The surface that the binder covers in this design problem is a stretch of β-strands and their adjoining loops. It belongs to a sensor histidine kinase from Brachyspira, and the sequence may represent just one domain of that protein.

Target sequence: MLIILTKNSFFIIEKPVRIYKASINGTLIKNYNLIIEDDQRHKFFILSSDCLDTIDRGYITICDRIKWNIKSKSPDPFIDFTNYEEGKQ

The binder is a nanobody, with residues numbered sequentially along the chain rather than by an antibody scheme.

Starting sequence: QVQLVETGGGLVQAGGSLRLSCAASGNISSIYAMGWFRQAPGKQRELVAAILRSGRAYYADSVKGRFTISRDNTKGSVYLQMNSLKPEDTAVYYCAAEVRTSDGYFPSYWGRGTQVTVSS

A model of the two together, with the target as the first chain:
């Protein structure tokens, strides 16, 4: 389970199964979302950026938290992304 | 749509207690999770506590053992009991809700905030 805080949203994702990047259609400058999909095919639009490195940092942060939580007796579901731009649906 | 209104903020002495309330209106049956966040001037907004529809609760380490979150799913209300308050707890406290609808998008809604000031 993840609890993710952004500037304007918080997301509770009980069973994340896929974390991926996707292009945002219809923008003047090419932009990407970081997206989490759960076991019920719900999509959570977490971050956006015109820089893939920024999206990759967000991806790594989520993956590292999941790895930590698997090993820990006291998992921490909370991720603070308030310094990033919001995902765009 | 969901609207959230916080009450119960104010000025309190260090070591004192306050109880924050948040009333939801609109499509309250679609609310999956509610939470309290706080922001002090010049600082980032931080999680204080969150509670799922199931009653499962999560707390920031800085408030564990002092704060208790609870919710009334029937009324669409969430509460934050704040005990043993410290000056560093001074902030604007925001109520938030995650709505879950059948269209697969889970929007968040925020209250306007209530000020909590803890004096020494």
């Amino acid at each position: 389970m993840l609890i993710i805080l952004t500037k304007n949203s918080f997301f509770i994702i009980e069973k994340p199964v896929r974390i991926y990047k996707a292009s945002i259609n219809g923008t003047l400058i090419k932009n990407y979302n970081l997206i989490i999909e759960d076991d019920q095919r719900h999509k959570f639009f977490i971050l956006s950026s015109d820089c893939l490195d920024t999206i990759d940092r967000g991806y790594i942060t989520i993956c590292d938290r999941i790895k930590w939580n698997i090993k820990s007796k006291s998992p921490d579901p909370f991720i603070d992304f308030t310094n990033y731009e919001e995902g765009k649906q | 749509q969901v609207q959230l209104v916080e009450t119960g903020g104010g000025l309190v002495q260090a070591g004192g207690s306050l109880r924050l309330s948040c009333a939801a209106s609109g499509n309250i049956s679609s609310i999956y999770a509610m939470g309290w966040f706080r922001q002090a001037p010049g600082k980032q907004r931080e999680l204080v506590a969150a509670i799922l529809r199931s009653g499962r609760a999560y707390y920031a380490d800085s408030v564990k053992g002092r704060f208790t979150i609870s919710r009334d799913n029937t009324k669409g209300s969430v509460y934050l009991q704040m005990n043993s308050l410290k000056p560093e707890d001074t902030a604007v406290y925001y109520c938030a809700a995650e709505v879950r609808t059948s269209d697969g998008y889970f929007p968040s809604y925020w209250g306007r905030g209530t000020q909590v000031t803890v004096s020494s």

Every structure and every change in binding described here is a prediction, not a measurement. Each variant is compared with the parent sequence, meaning the best design so far. The first parent is the starting nanobody, whose placement on the target is uncertain.

## Variant 1: S108D

With S108D in CDR3, the nanobody is expected to be a weaker binder. A small, neutral hydroxyl gives way to a negative charge. Neither version has a reliable position on the target, so contacts cannot explain the difference. The mutation is dropped.

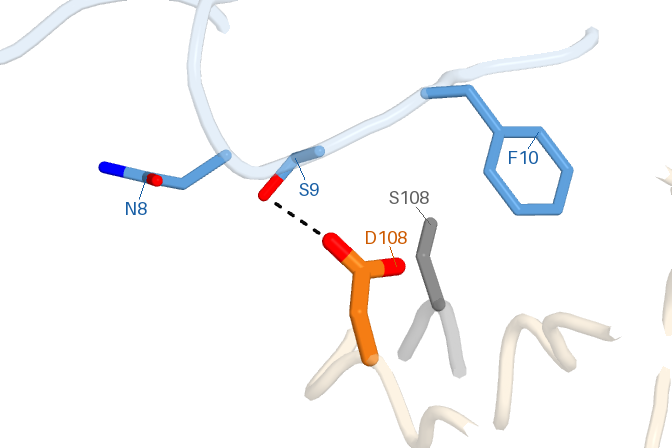
S108D near target N8, S9 and F10, with the old side chain in gray, the new one in orange and target residues in blue. The close-ups each come from a single predicted structure, whose polar contacts are dashed; a bond that most other predictions lack is treated as absent in the text.

## Variant 2: A33Y and A96W

Combining A33Y in CDR1 with A96W in CDR3 gives what should be a weaker binder. Both replace a methyl group with a large aromatic side chain. Crowding is conceivable, but the binding mode remains unresolved and the two effects cannot be separated. Both alanines stay.

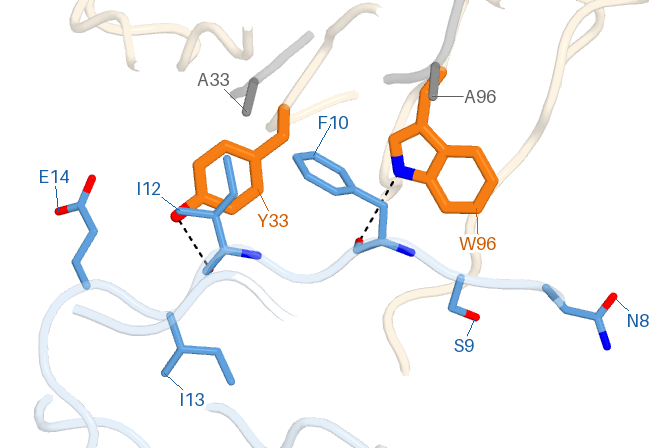
A33Y and A96W with target N8, S9, F10, I12, I13 and E14.

## Variant 3: Y58F

Y58F, in CDR2, is expected to make a stronger binder. The nanobody now settles into a defined position, with F58 against target M1 and I3. Only a hydroxyl has been removed, and these nonpolar neighbors plausibly prefer a ring with no polar group to bury. Y58F enters the parent sequence.

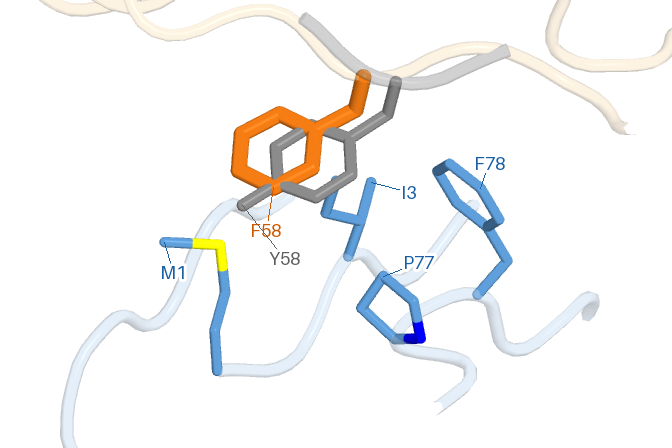
Y58F with target M1, I3, P77 and F78.

## Variant 4: S108Y

A much weaker binder is expected from S108Y. In the parent, CDR3 residue S108 lies against target S9 and hydrogen bonds to the backbone of target F10. With tyrosine, the complex can no longer be modelled with confidence. A residue so close to the target's main chain probably has no room for a ring, and serine is retained.

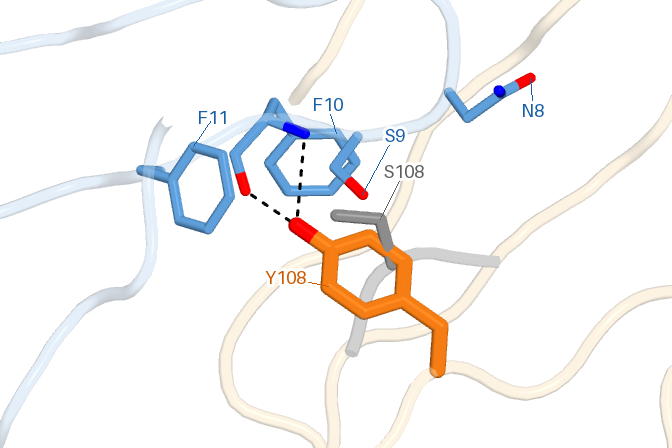
S108Y with target N8, S9, F10 and F11.

## Variant 5: Y59M

The CDR2 mutation Y59M leaves predicted binding about the same. Neither side chain makes lasting contact with the target. Elsewhere, binder R45 meets target L5 and binder L47 meets target I3, while binder Q44 loses its hydrogen bond to target T82. These shifts bring no net benefit, and Y59 stays.

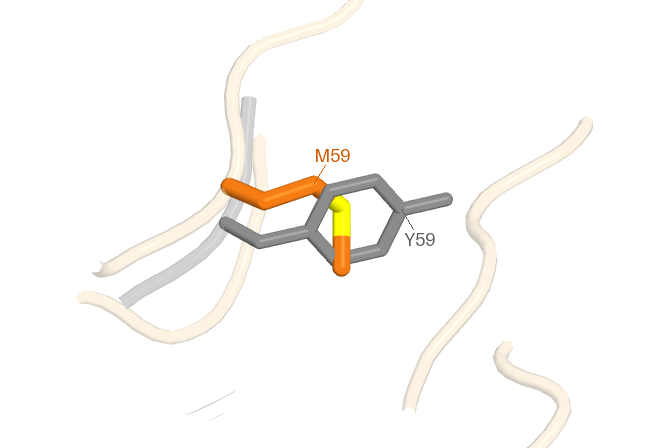
Y59M, with no target residue close enough to be drawn.

## Variant 6: T101S and Y105G

Carrying T101S and Y105G in CDR3, this variant is expected to bind about as well as its parent. Position 101 stays clear of the target, and glycine gives up most of the contact that Y105 makes with target Q89. Binder R100 trades a hydrogen bond to the backbone of target I12 for one to target H42, and binder E98 reaches target F11. Either the tyrosine contributes little or the rearrangement compensates. Neither mutation is kept.

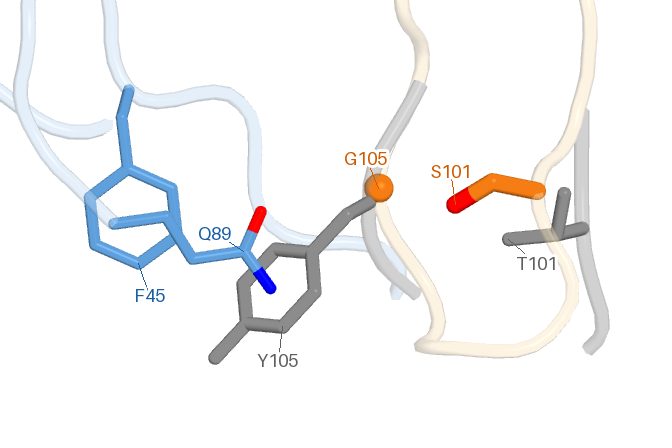
Y105G and T101S with target F45 and Q89.

## Variant 7: A96W and R100L

The CDR3 pair A96W and R100L is expected to yield a far weaker binder. In the parent, A96 touches target F10, while R100 rests on target F44 and hydrogen bonds to the backbone of target I12. The variant has no dependable binding mode. Tryptophan may overfill the space beside F10, and leucine's side chain cannot hydrogen bond, so either could be responsible. Both are discarded.

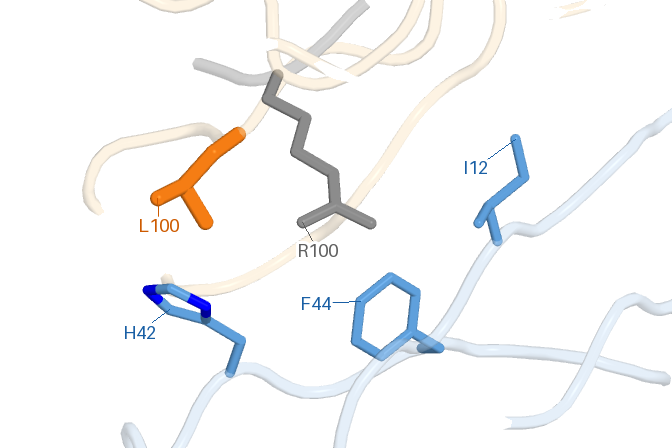
R100L with target I12, H42 and F44.

## Variant 8: S108I

For S108I, the prediction is a much weaker binder. Serine's contact with target S9 and hydrogen bond to the target F10 backbone give way to an uncertain placement of the whole nanobody. Isoleucine is smaller than tyrosine, but still bulkier than serine and without a hydroxyl. Together with the aspartate result, this suggests that the site suits a small, neutral, polar residue. S108 remains.

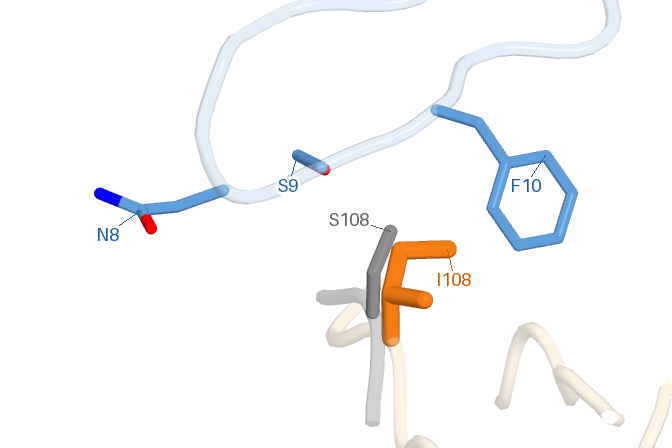
S108I with target N8, S9 and F10.

## Variant 9: E98M

E98M, in CDR3, is expected to be a much stronger binder. The glutamate lies against target F10 and hydrogen bonds to the backbone of target I12. Methionine gives up that bond but nestles among target F10, F11, I12 and F44. The likely lesson is that a flexible, nonpolar side chain suits this greasy patch better than a charge that is costly to take out of water.

Other contacts adjust as well. Binder L47 reaches target I3, binder R56 forms a salt bridge with target E14, and binder Y32 loses its hydrogen bond to that glutamate. Binder R100 moves its hydrogen bond from target I12 to H42. E98M joins Y58F in the parent sequence.

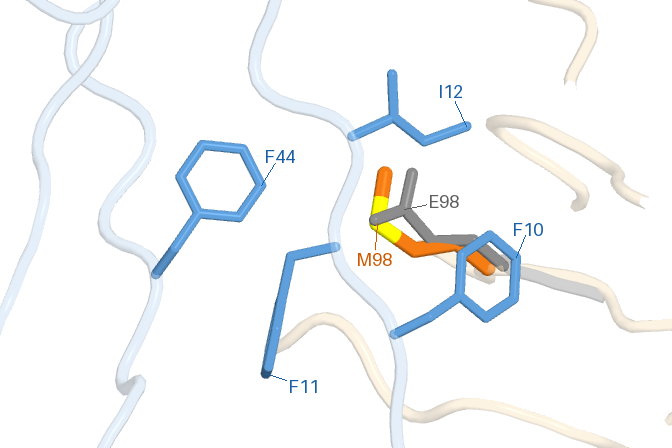
E98M with target F10, F11, I12 and F44.

## Variant 10: R100L and T101E

Introducing R100L and T101E into CDR3 is expected to give a weaker binder. R100 lies against target H42 and hydrogen bonds to it, whereas leucine keeps no consistent contact. Position 101 is off the target in both designs. Losing the arginine's interactions is a reasonable explanation, although the added negative charge could also matter. The parent is unchanged.

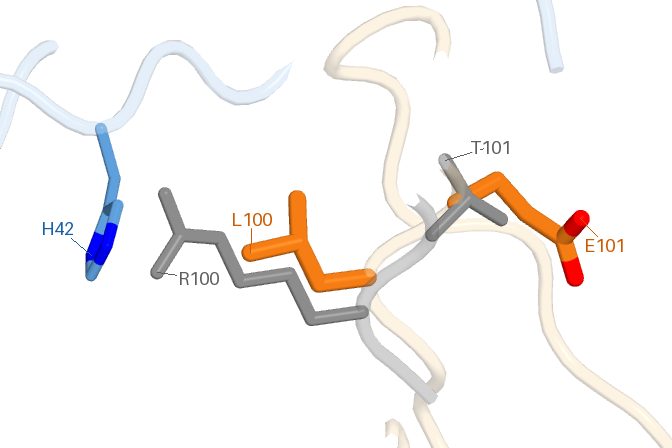
R100L and T101E with target H42.

## Variant 11: S108T

S108T is expected to be neither a stronger nor a weaker binder. Like serine, threonine sits against target S9 and F10 and hydrogen bonds to the F10 backbone. Binder M98 loses touch with target F44, and binder W110 with target F10, at no apparent cost. A small side chain that keeps the hydroxyl seems acceptable here, but this variant is not adopted.

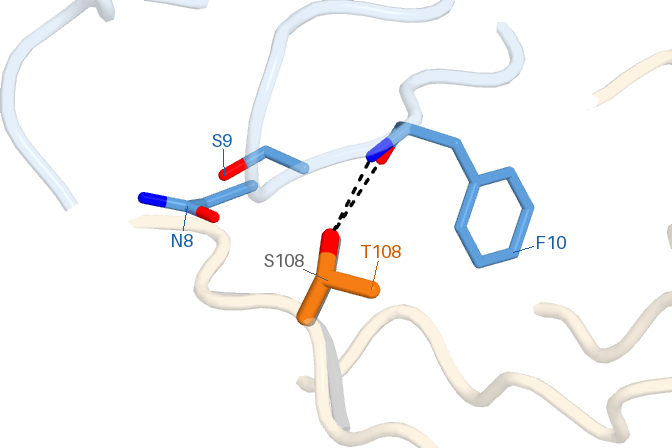
S108T with target N8, S9 and F10.

## Variant 12: A50L and S108T

When A50L in CDR2 accompanies S108T in CDR3, a stronger binder is expected. A50 only grazes target I3 and I12, while leucine reaches far enough to press on target F10 and I12. T108 keeps the contacts of serine. Since S108T alone makes no difference to the same parent, the gain probably comes from leucine filling a nonpolar gap.

Binder L47 shifts from target I3 to L5, binder F58 gains target F78, and binder F106 gains target F11. Binder W110 leaves target L5, and the salt bridge from binder R56 to target E14 disappears. Both mutations are carried forward.

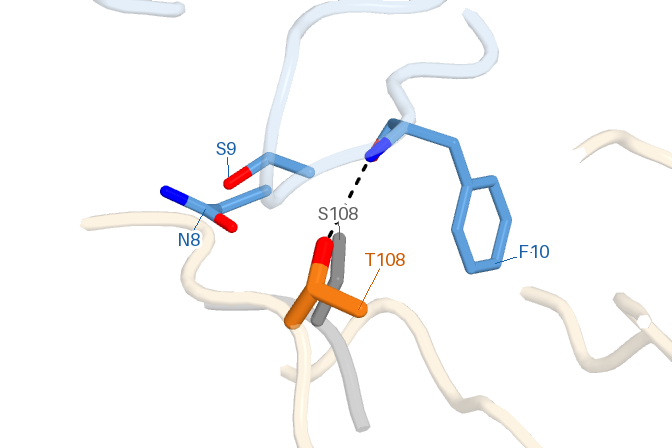
S108T alongside target N8, S9 and F10.

## Variant 13: A33I

The CDR1 mutation A33I should produce a far weaker binder. Alanine already touches target I12, and with isoleucine no convincing arrangement of the complex emerges. Extra nonpolar bulk helps only where there is space for it, and here a methyl group appears to fill what is available. A33 is kept.

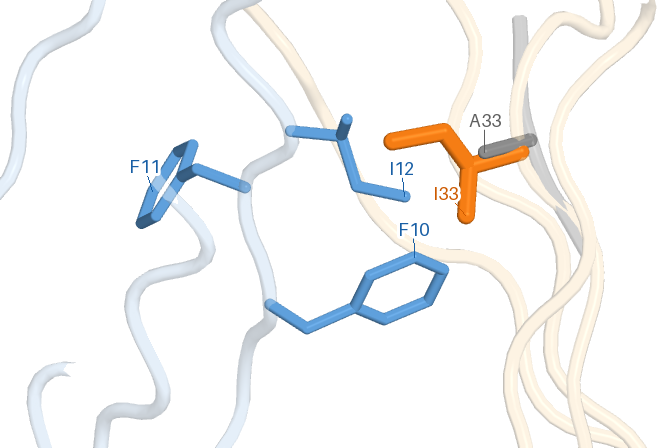
A33I laid onto the parent's pose, with target F10, F11 and I12.

## Variant 14: L52M

Predicted binding is essentially unchanged by L52M in CDR2. Leucine rests on target I12, and methionine keeps that contact while extending to target M1 and E14. Touching more residues need not mean more binding energy, perhaps because the added contacts are peripheral or restrain a flexible chain. The parent keeps L52.

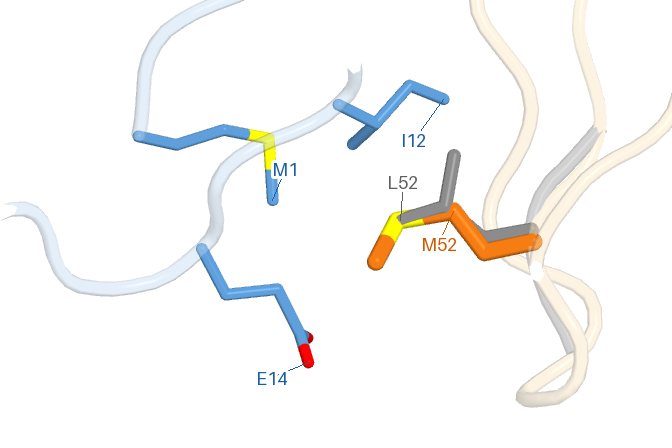
L52M with target M1, I12 and E14.

## Variant 15: Y32L

With Y32L in CDR1, the nanobody is expected to be a comparable binder. Tyrosine leans on target H42, but leucine makes no stable contact, and binder M98 also slips away from target F44. Neither contact seems essential in this design. With nothing gained, Y32 stays.

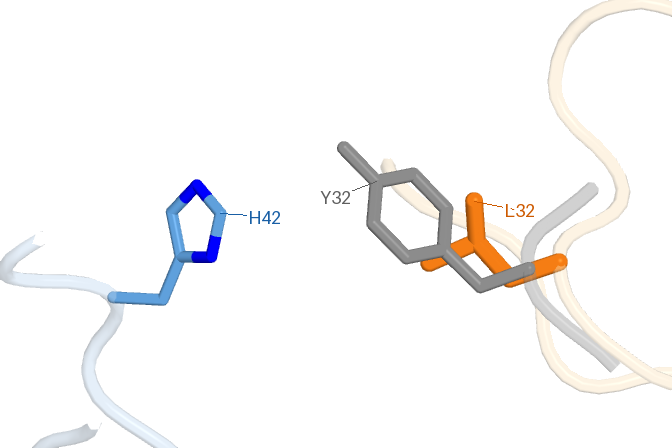
Y32L with target H42.

## Variant 16: F58Q and F106I

F58Q in CDR2 and F106I in CDR3 together are expected to make a much weaker binder. In the parent, F58 covers target M1, I3 and F78, and F106 sits against target F11, H42 and F44. Without the two rings, the nanobody's position becomes uncertain. Glutamine brings polarity to a nonpolar patch and isoleucine lacks a broad, flat face, but their shares of the loss are unknown. Both phenylalanines remain.

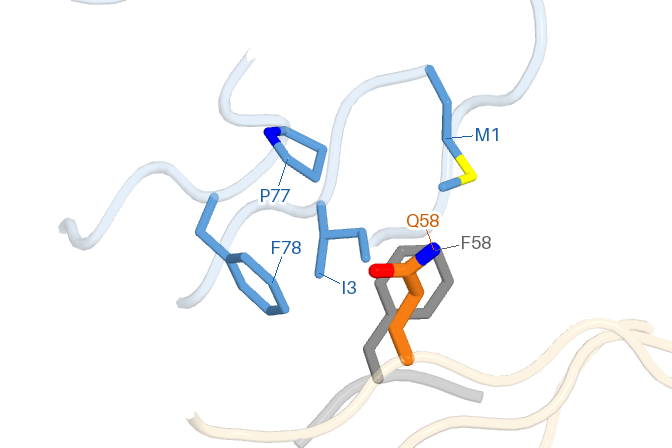
F58Q with target M1, I3, P77 and F78.

## Variant 17: L50A and R100L

A weaker binder is expected when L50A in CDR2 is paired with R100L in CDR3. Leucine's packing against target F10 and I12 shrinks to a glancing contact with I12, and binder F58 loses target F78. R100 only brushes target H42 in this parent, and L100 makes no regular contact. The result fits a reopened gap at position 50, although R100L may contribute. Neither mutation is taken up.

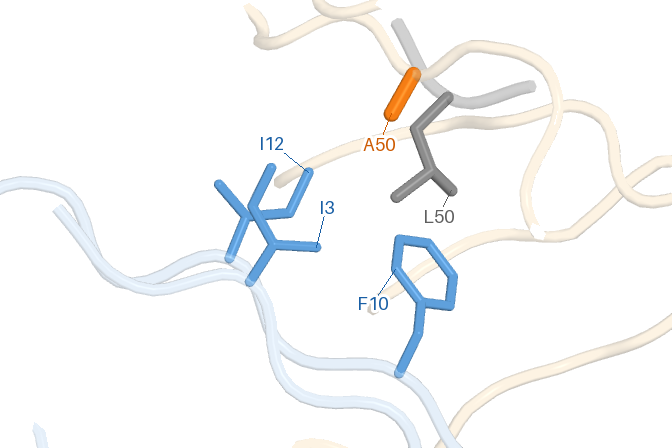
L50A with target I3, F10 and I12.

## Variant 18: R56K

R56K, in CDR2, is expected to bind much as the parent does. Arginine and lysine both just skim target M1, and both are positively charged. A conservative exchange on the fringe of the interface has little to disturb, and R56 is retained.

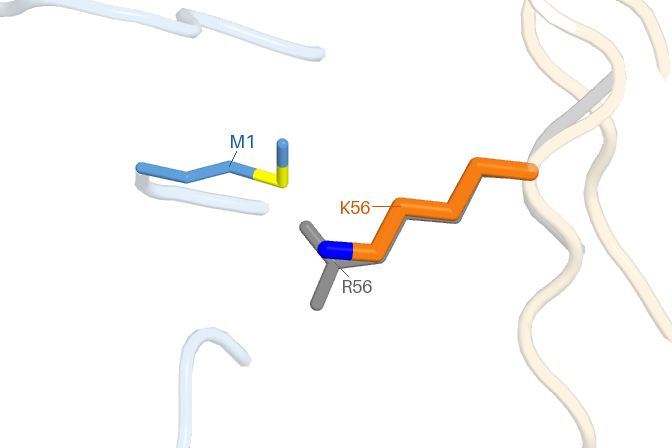
R56K with target M1.

## Variant 19: L50F

From L50F in CDR2, a far weaker binder is expected. Leucine contacts target F10 and I12, whereas phenylalanine contacts I3 and I12. Binder L47 also loses target L5, and binder F58 loses target F78. The rigid ring seems to fit poorly and unsettle its neighbors, which suggests that alanine underfills this space and phenylalanine overfills it. L50 stays.

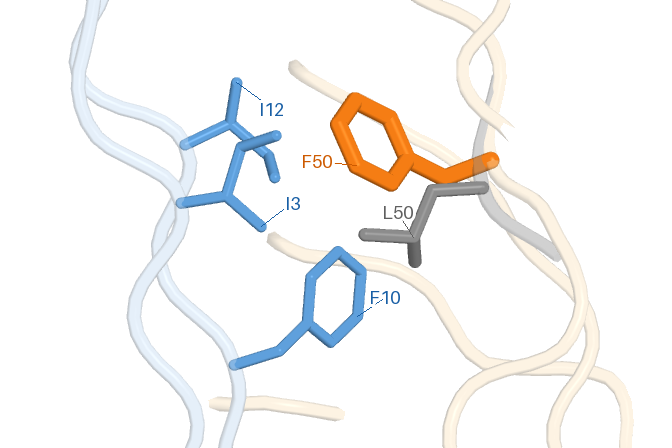
L50F with target I3, F10 and I12.

## What this target wants from a binder

The best design carries A50L, Y58F, E98M and S108T. It has a confidently modelled interface and is expected to be a much stronger binder than the starting nanobody.

Final sequence: QVQLVETGGGLVQAGGSLRLSCAASGNISSIYAMGWFRQAPGKQRELVALILRSGRAFYADSVKGRFTISRDNTKGSVYLQMNSLKPEDTAVYYCAAMVRTSDGYFPTYWGRGTQVTVSS

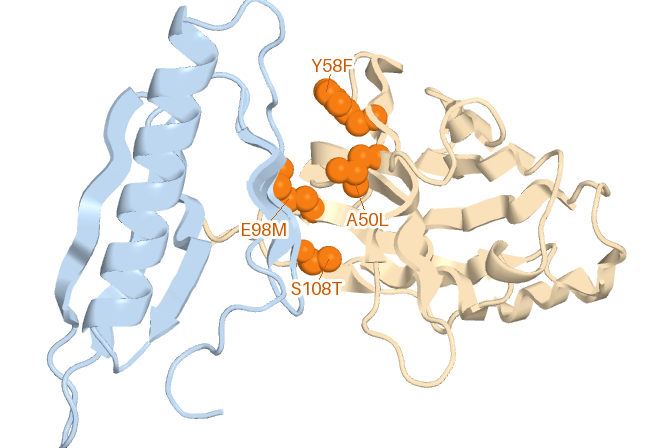
The final complex, with the target in pale blue, the binder in pale orange and side chains that differ from the start as orange spheres.

The predictions favor closely fitted nonpolar side chains over the target's strands. Binder position 98 does best with methionine against target F10, F11, I12 and F44, position 50 with leucine against target F10 and I12, and position 58 with phenylalanine against target M1, I3 and F78. Binder F106 is probably worth preserving, though it is never changed alone. Framework residues F37 and L47 extend this nonpolar face over target L5.

Where the fit is tight, the predictions favor small residues. Binder position 108 takes serine or threonine, hydrogen bonded to the target F10 backbone. Position 33 suits alanine, and so apparently does 96, although the evidence there comes from paired mutations. Binder positions 32, 52, 56 and 59 tolerate the replacements tried, as do 101 and 105 when changed together, without predicted benefit.

The choices to avoid, on these predictions, are added bulk at binder position 33, aspartate or a large side chain at 108, a ring at 50, and a return to tyrosine at 58 or glutamate at 98. A96W and R100L also warrant caution, since every variant containing either is expected to be a weaker binder, though neither is tested by itself.